A minibinder against F-box only protein 8

A methionine stood in the middle of the site on F-box only protein 8 from Digenea, on a largely hydrophobic stretch of helix, with polar and charged residues around the rim. An 86-residue minibinder was set against this surface and altered by successive swaps. The structures and effects described here are predictions from a structural model, plausible but never verified by measurement.

The target sequence, possibly a single domain of the protein, was: MLRPQVLRGLVNLKDFRNYSLPNALRGLFTELPVQSSEPSASAFIHLLVGLFSERFTQCNPDLGITRDEIYLLCFSMIMLSVDLWSPSIKNKMSKREFIRNTRQVATTTSDEFLGNLYDNVYIVGHVVLIDCSGPPFRHSEVKAILVRNQPLSLPAF

The starting binder was: SDKALAKLIIKFVKRFLSNGKLDDRMVDIASELGNNPKFEKVFKNSSDDDDDDFEISDEEVEELYKSSDKSSFMKLFLLFLKFKKK

The methionine was the target's Met79, and the binder approached it with its first and fifth helices. From the first, Leu8, Ile9 and Phe12 rested against it, and from the fifth, Phe77 and Phe80. Nearby, the binder's Arg15 formed salt bridges with the target's Asp83 and Glu97. Each mutant was made from the current lead, the best design so far, and compared with it. Swapped residues always belong to the binder.

With Asp2 to Gln, the binder was predicted to bind the target about as before. Asp2, at the start of the first helix, had only grazed the target's His46, whereas the glutamine made a hydrogen bond to the target's Tyr71. A bond at an exposed edge competes with water, which may be why it brought no clear benefit. The swap was not kept.

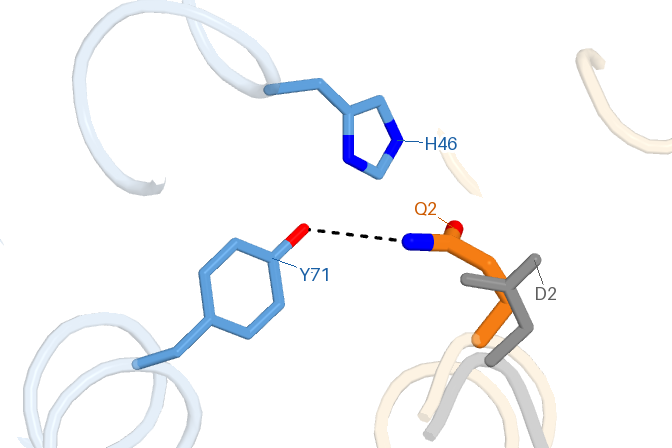
Asp2 to Gln beside the target's His46 and Tyr71, with the old side chain in gray, the new one in orange and target residues in blue. Each close-up shows one of several predicted models, with close polar atoms joined by dashes; the text counts only contacts that most of the models share.

For Phe12 to Pro with Arg15 to Gln, the predicted outcome was a large loss of affinity. The model could no longer place the binder reliably. Phe12 had lain against the target's Met79, Leu80 and Met93, while Arg15 had supplied its salt bridges and hydrogen bonds to the backbone of the target's Asn91 and Lys92. Proline removes the aromatic ring and tends to break a helix, and glutamine removes the charge. Either could have done harm, and both were discarded.

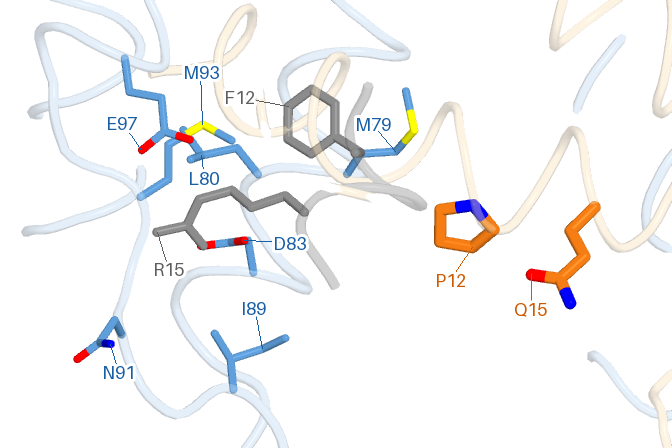
Phe12 to Pro and Arg15 to Gln, laid onto the lead's pose near the target's Met79, Asp83, Met93 and Glu97.

The model suggested that Leu5 to Met with Phe12 to Ile left affinity far lower than before. Again it found no dependable arrangement of the complex. Leu5, in the first helix, had rested on the target's Tyr71 and Phe75. Both replacements were hydrophobic, so shape was the likelier problem: isoleucine is shorter than phenylalanine and branches close to the backbone, and may not have filled the space by Met79 and Met93. A contribution from the swap at position 5 could not be excluded, and the pair was dropped.

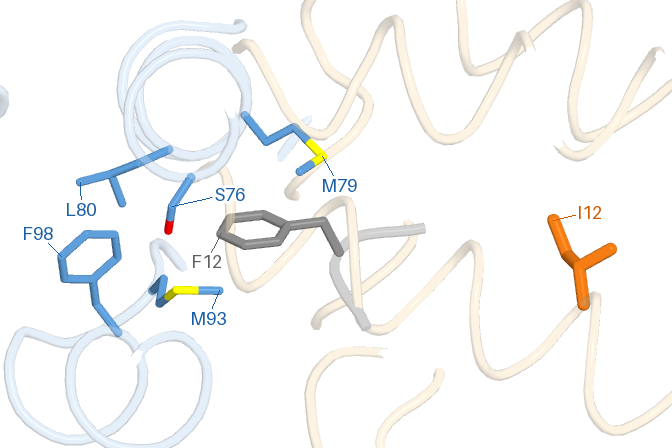
Phe12 to Ile, laid onto the lead's pose among the target's Met79, Leu80, Met93 and Phe98.

The Phe77 to Tyr mutant, modelled with the target, was seemingly a much weaker binder. One added hydroxyl group left the model without a trustworthy pose. Phe77 had sat among the target's Ile45, Phe75, Ile78 and Met79, whose side chains are all nonpolar. A hydroxyl there would probably be crowded, or stripped of water without gaining a hydrogen-bond partner. Phenylalanine stayed.

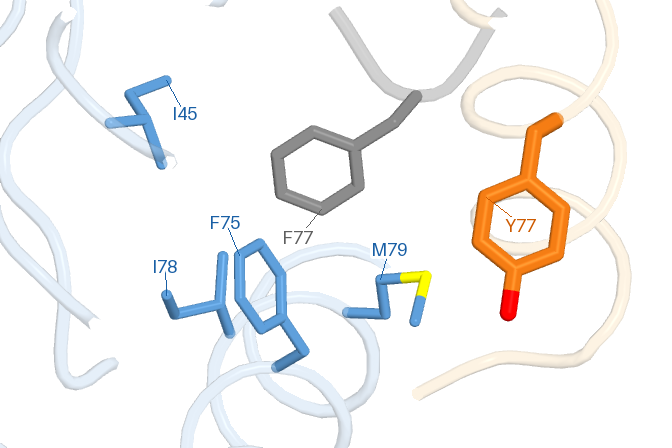
Phe77 to Tyr, laid onto the lead's pose among the target's Ile45, Phe75, Ile78 and Met79.

Binding-wise, the mutant combining Arg15 to Gln and Lys82 to Phe was predicted to be essentially unchanged. Gln15 gave up the salt bridges but stayed against the target's Met93 and hydrogen-bonded to its Glu97 and Asn101. In the fifth helix, Lys82 had touched the target's Ser36, and the phenylalanine lay instead against Ala41 and Ile130. The pose shifted, and the binder's Ile9 lost touch with Met79. Gains may have offset losses, and neither swap was retained. Since glutamine at position 15 was tolerated here, proline became the stronger suspect in the earlier pairing.

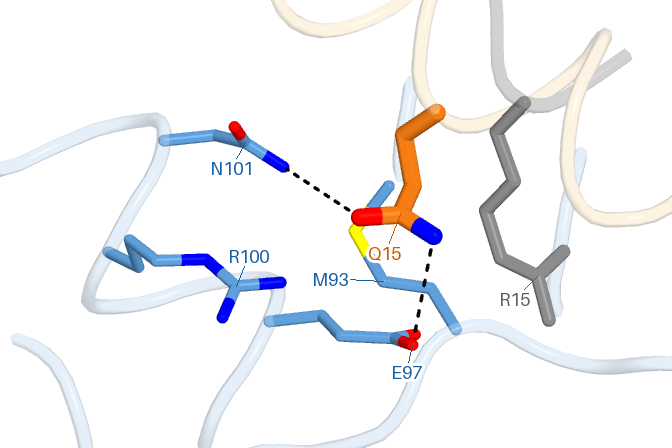
Arg15 to Gln near the target's Met93, Glu97, Arg100 and Asn101, with the old binder laid onto the new pose.

Carrying Phe12 to Tyr and Arg25 to Asn, the binder was expected to bind about as readily as before. Tyr12 kept the contacts with the target's Met79, Leu80 and Met93. Asn25, in the second helix, lost the hydrogen bond that arginine had made to the target's Ser86. Position 12 apparently had room for a hydroxyl that position 77 did not, perhaps because the target's polar Ser76 and Asp83 lay nearby. The lead stayed as it was.

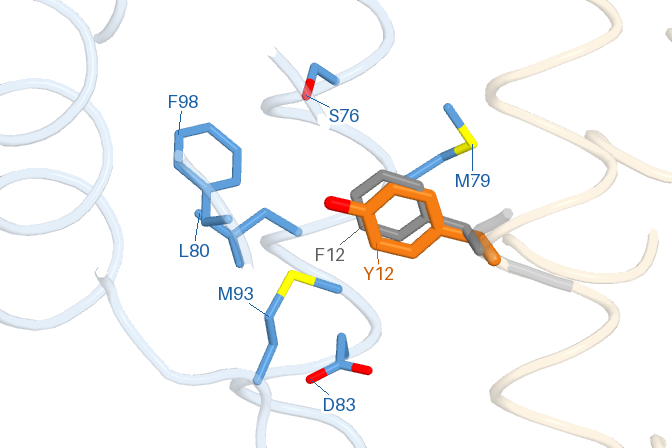
Phe12 to Tyr among the target's Ser76, Met79, Leu80, Asp83 and Met93.

For Phe12 to Ile with Phe77 to Tyr, the prediction was a steep loss of affinity. The model could not settle on a pose with both of these rings beside the target's Met79 altered. Tyrosine at position 77 had been enough to cause this alone, so the mutant said little about the isoleucine, except that it offered no rescue. It was set aside.

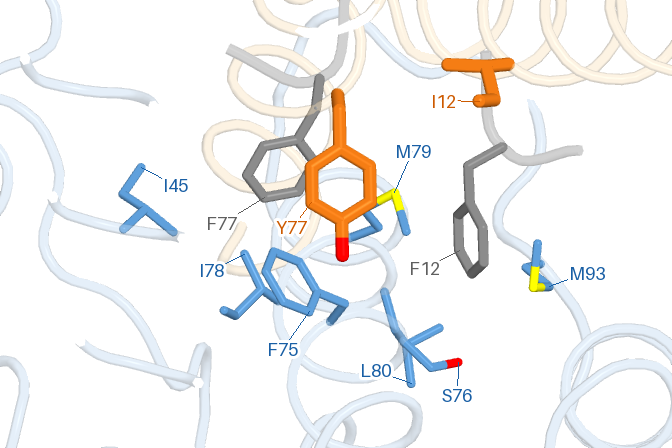
Phe12 to Ile and Phe77 to Tyr, laid onto the lead's pose around the target's Ile45, Phe75, Met79 and Met93.

The model suggested that Asp2 to His left affinity roughly where it was. The histidine made no lasting contact, losing even the aspartate's faint touch on the target's His46. With acid, amide and imidazole all faring alike, position 2 seemed to contribute little. The aspartate remained.

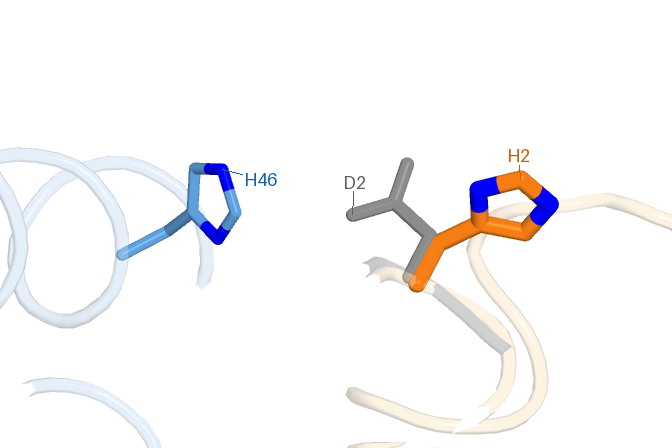
Asp2 to His near the target's His46.

Modelled in the complex, the mutant with Glu55 to Arg and Lys70 to Gln appeared to be a weaker binder. Glu55, in a loop, had hydrogen-bonded to the target's Gln104, and the arginine found no steady partner. Position 70 only brushed the target's His46 with either side chain. The lost bond and reversed charge at position 55 were the more plausible cause, although the swaps were not tested separately. Neither was kept.

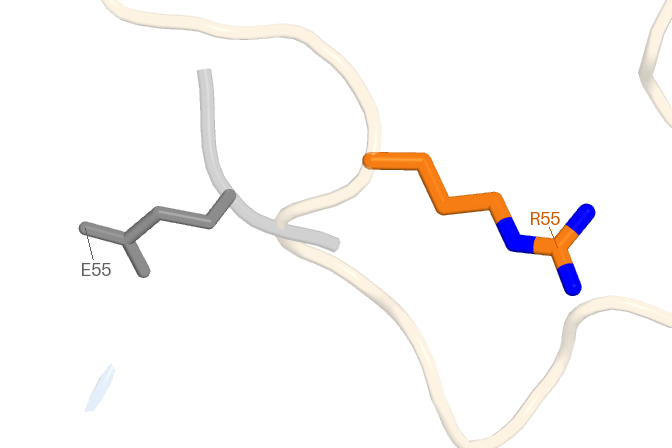
Glu55 to Arg, with the old binder laid onto the new pose and no target residue close enough to draw.

In predicted binding, the Lys84 to Leu mutant was improved. Lys84, at the end of the fifth helix, had made no stable contact. Leucine settled against the target's Val82, Trp85 and His126, while the binder's Leu81 moved from the target's Ile78 to Val128. This patch of aliphatic and aromatic side chains was likely a better match for a compact hydrophobic group than for a flexible, charged one. The mutant became the current lead.

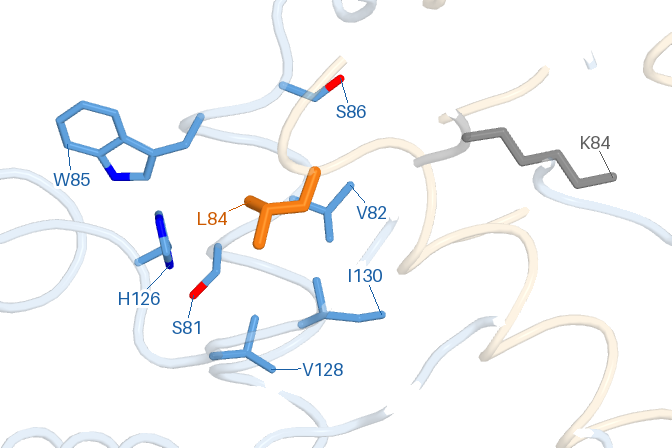
Lys84 to Leu against the target's Val82, Trp85, His126 and Ile130, with the old binder laid onto the new pose.

With Leu33 to Ile, the binder was predicted to engage the target much as before. This position in the second helix had no steady contact with the target in either form, and exchanging one isomer for another presumably disturbed the fold very little. The swap was not carried forward.

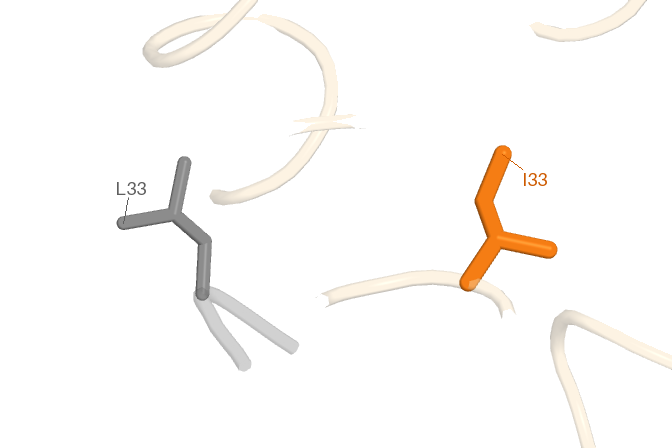
Leu33 to Ile, with the old binder laid onto the new pose and no target residue within drawing range.

For Leu5 to Arg with Lys11 to Leu, the predicted outcome was a gain of affinity. Arg5 preserved the leucine's packing on the target's Tyr71 and Phe75 and added hydrogen bonds to His46 and Tyr71. Arginine can do both because its hydrocarbon stem ends in a polar head. Further along the first helix, Leu11 gave up the lysine's hydrogen bond to the target's Gln104 but still lay against Asn101 and Gln104. The binder's Phe12 also gained contact with the target's Ser76 and Asn101, suggesting a closer fit of the helix. The credit could not be divided, and both swaps joined Leu84 in the current lead.

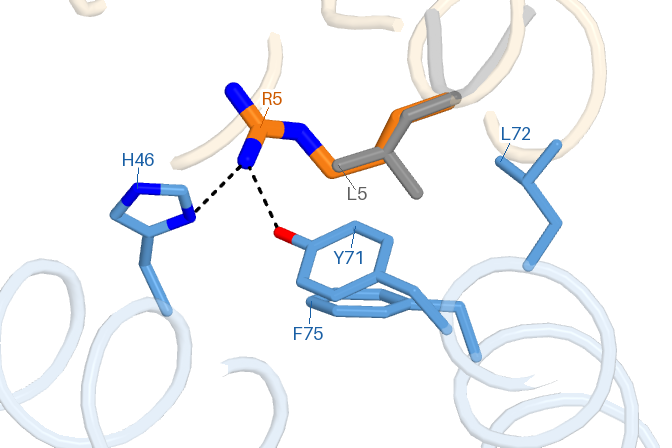
Leu5 to Arg beside the target's His46, Tyr71, Leu72 and Phe75.

The model suggested that Ser71 to Leu left affinity much lower than before. Neither residue, in the binder's fifth helix, was in steady touch with the target. Elsewhere, Phe12 lost the target's Ser76, Asn19 lost a backbone hydrogen bond to the target's Asn91, and Lys86 left the target's Pro87. These changes did not readily explain so large an effect. The bulkier side chain may have disturbed the binder's own structure, and serine was retained.

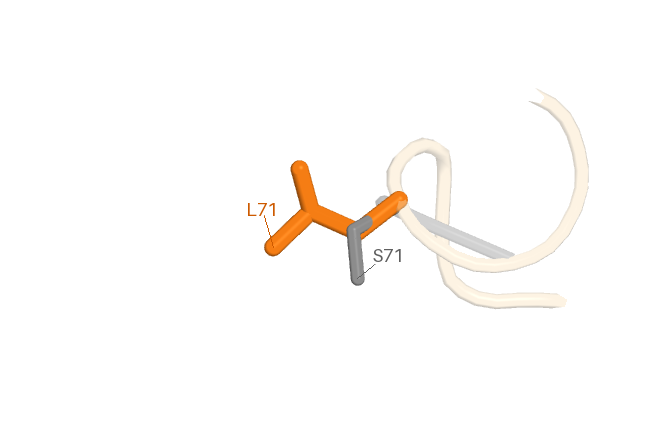
Ser71 to Leu, with no target residue near enough to be drawn.

The Phe16 to Trp mutant was seemingly a weaker binder in the modelled complex. Phe16, in the first helix, had lain against the target's Asp83, Ser86 and Ile89. Tryptophan exchanged Ser86 for Met79 and added a hydrogen bond to Asp83. However, Phe12 lost the target's Ser76 and Asn101, and the backbone bond from Asn19 to the target's Asn91 disappeared. The larger ring probably made its own contacts at the expense of its neighbors, and it was not adopted.

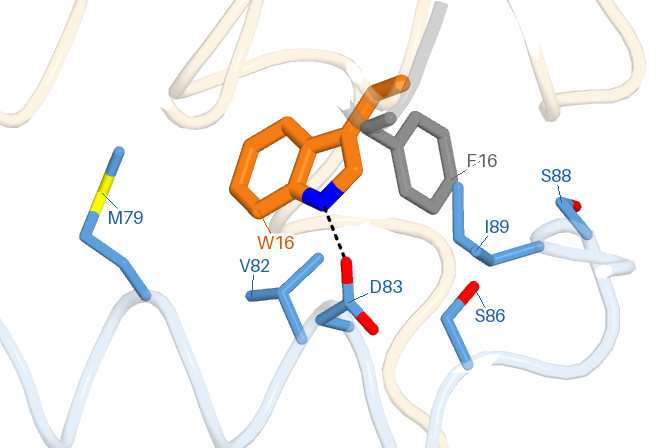
Phe16 to Trp among the target's Met79, Val82, Asp83, Ser86 and Ile89.

Binding-wise, the mutant with Phe16 to Trp and Leu81 to Gln was computed to be severely impaired. Trp16 again bonded to the target's Asp83, and Phe12 now lost the target's Phe98 as well as Ser76 and Asn101. Leu81 had rested on the target's Ile130. Glutamine kept that contact, reached Val82 and hydrogen-bonded to the Ile130 backbone. The result was poorer than with tryptophan alone, suggesting that the new bond did not repay the cost of putting an amide among hydrophobic side chains. Both swaps were dropped.

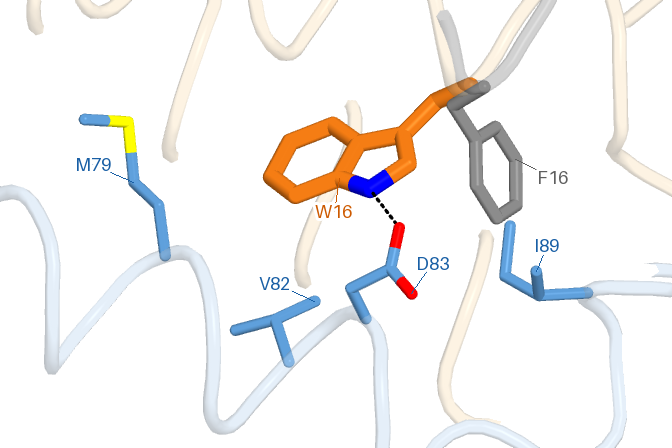
Phe16 to Trp near the target's Met79, Val82, Asp83 and Ile89, with the old binder laid onto the new pose.

Given Phe16 to Trp and Ser71 to Leu, the binder was predicted to bind far less readily. Trp16 retained only the target's Ile89, Leu71 again made no steady contact, and Phe12 once more parted from Ser76 and Asn101. A new salt bridge between the binder's Lys85 and the target's Asp131 did not make up the difference. Each swap had been unfavorable alone, and the lead was left unaltered.

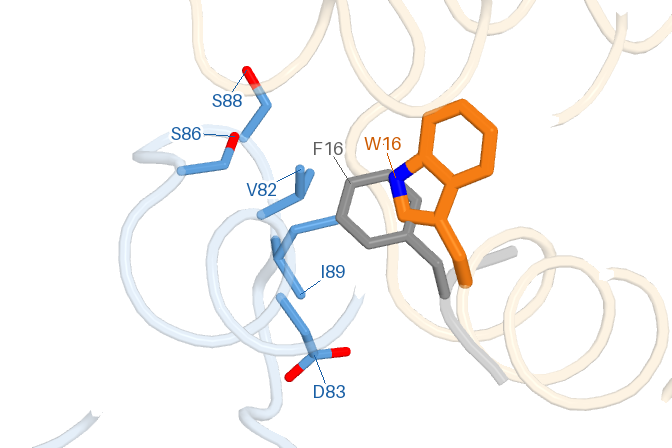
Phe16 to Trp beside the target's Val82, Asp83, Ser86 and Ile89.

For Lys75 to Asp with Lys85 to Asn, the predicted outcome was a loss of affinity. Lys75, in the fifth helix, had no steady partner, and aspartate only skimmed the target's Ser42. In the binder's tail, Asn85 replaced the lysine's packing on the target's Ile130 with a hydrogen bond to its backbone. Meanwhile the binder's Arg25 and Leu78 lost the target's Ser88 and Ser42, respectively. Reduced packing or the loss of positive charge near the target's Asp131 may have mattered, but no single cause stood out. Neither swap was kept.

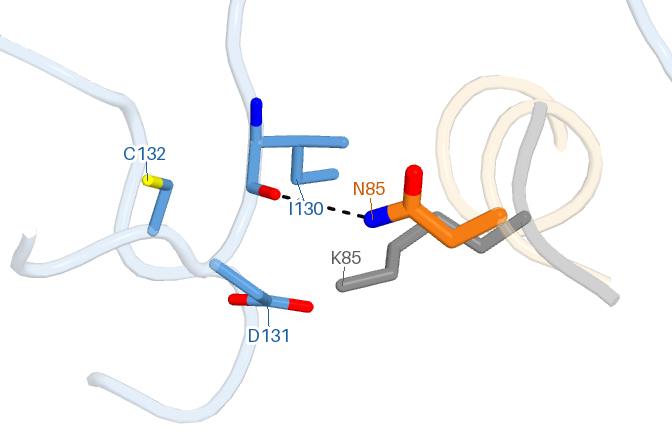
Lys85 to Asn beside the target's Ile130, Asp131 and Cys132.

The best design overall therefore carried Leu5 to Arg, Lys11 to Leu and Lys84 to Leu. It was predicted to bind far better than the starting binder, with a confidently modelled interface.

Its sequence was: SDKARAKLIILFVKRFLSNGKLDDRMVDIASELGNNPKFEKVFKNSSDDDDDDFEISDEEVEELYKSSDKSSFMKLFLLFLKFLKK

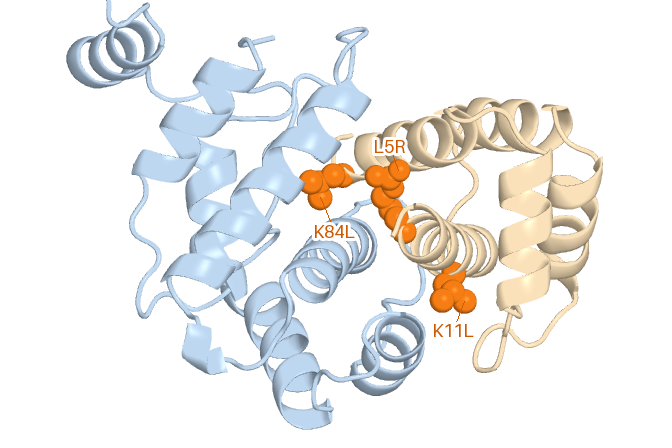
The final complex, with the target in pale blue, the binder in pale orange and the side chains changed from the start as orange spheres.

The predictions favored a hydrophobic core around the target's Met79, built from the binder's Leu8, Ile9, Phe12, Phe77 and Phe80. Position 77 called for phenylalanine without a hydroxyl, position 12 for an aromatic ring, and position 16 for phenylalanine over tryptophan. Leucine at positions 81 and 84 extended the core toward the target's Ile130, Val82 and Trp85.

At the rim, the predictions favored Arg5, reaching the target's His46 and Tyr71, in company with Leu11. An acid seemed to suit position 55, which in the final design formed a salt bridge with the target's Arg100. Arg15 paired with the target's Asp83 and Glu97, though glutamine was tolerated there alongside Phe82, and positions 2 and 33 were indifferent to the swaps tried. The model disfavored polar groups at positions 77 and 81, leucine in place of Ser71, the joint replacement of Lys75 and Lys85, and every mutant that removed the ring at position 12. A new hydrogen bond was not enough on its own, and both predicted gains came from mutants that preserved or extended the packing.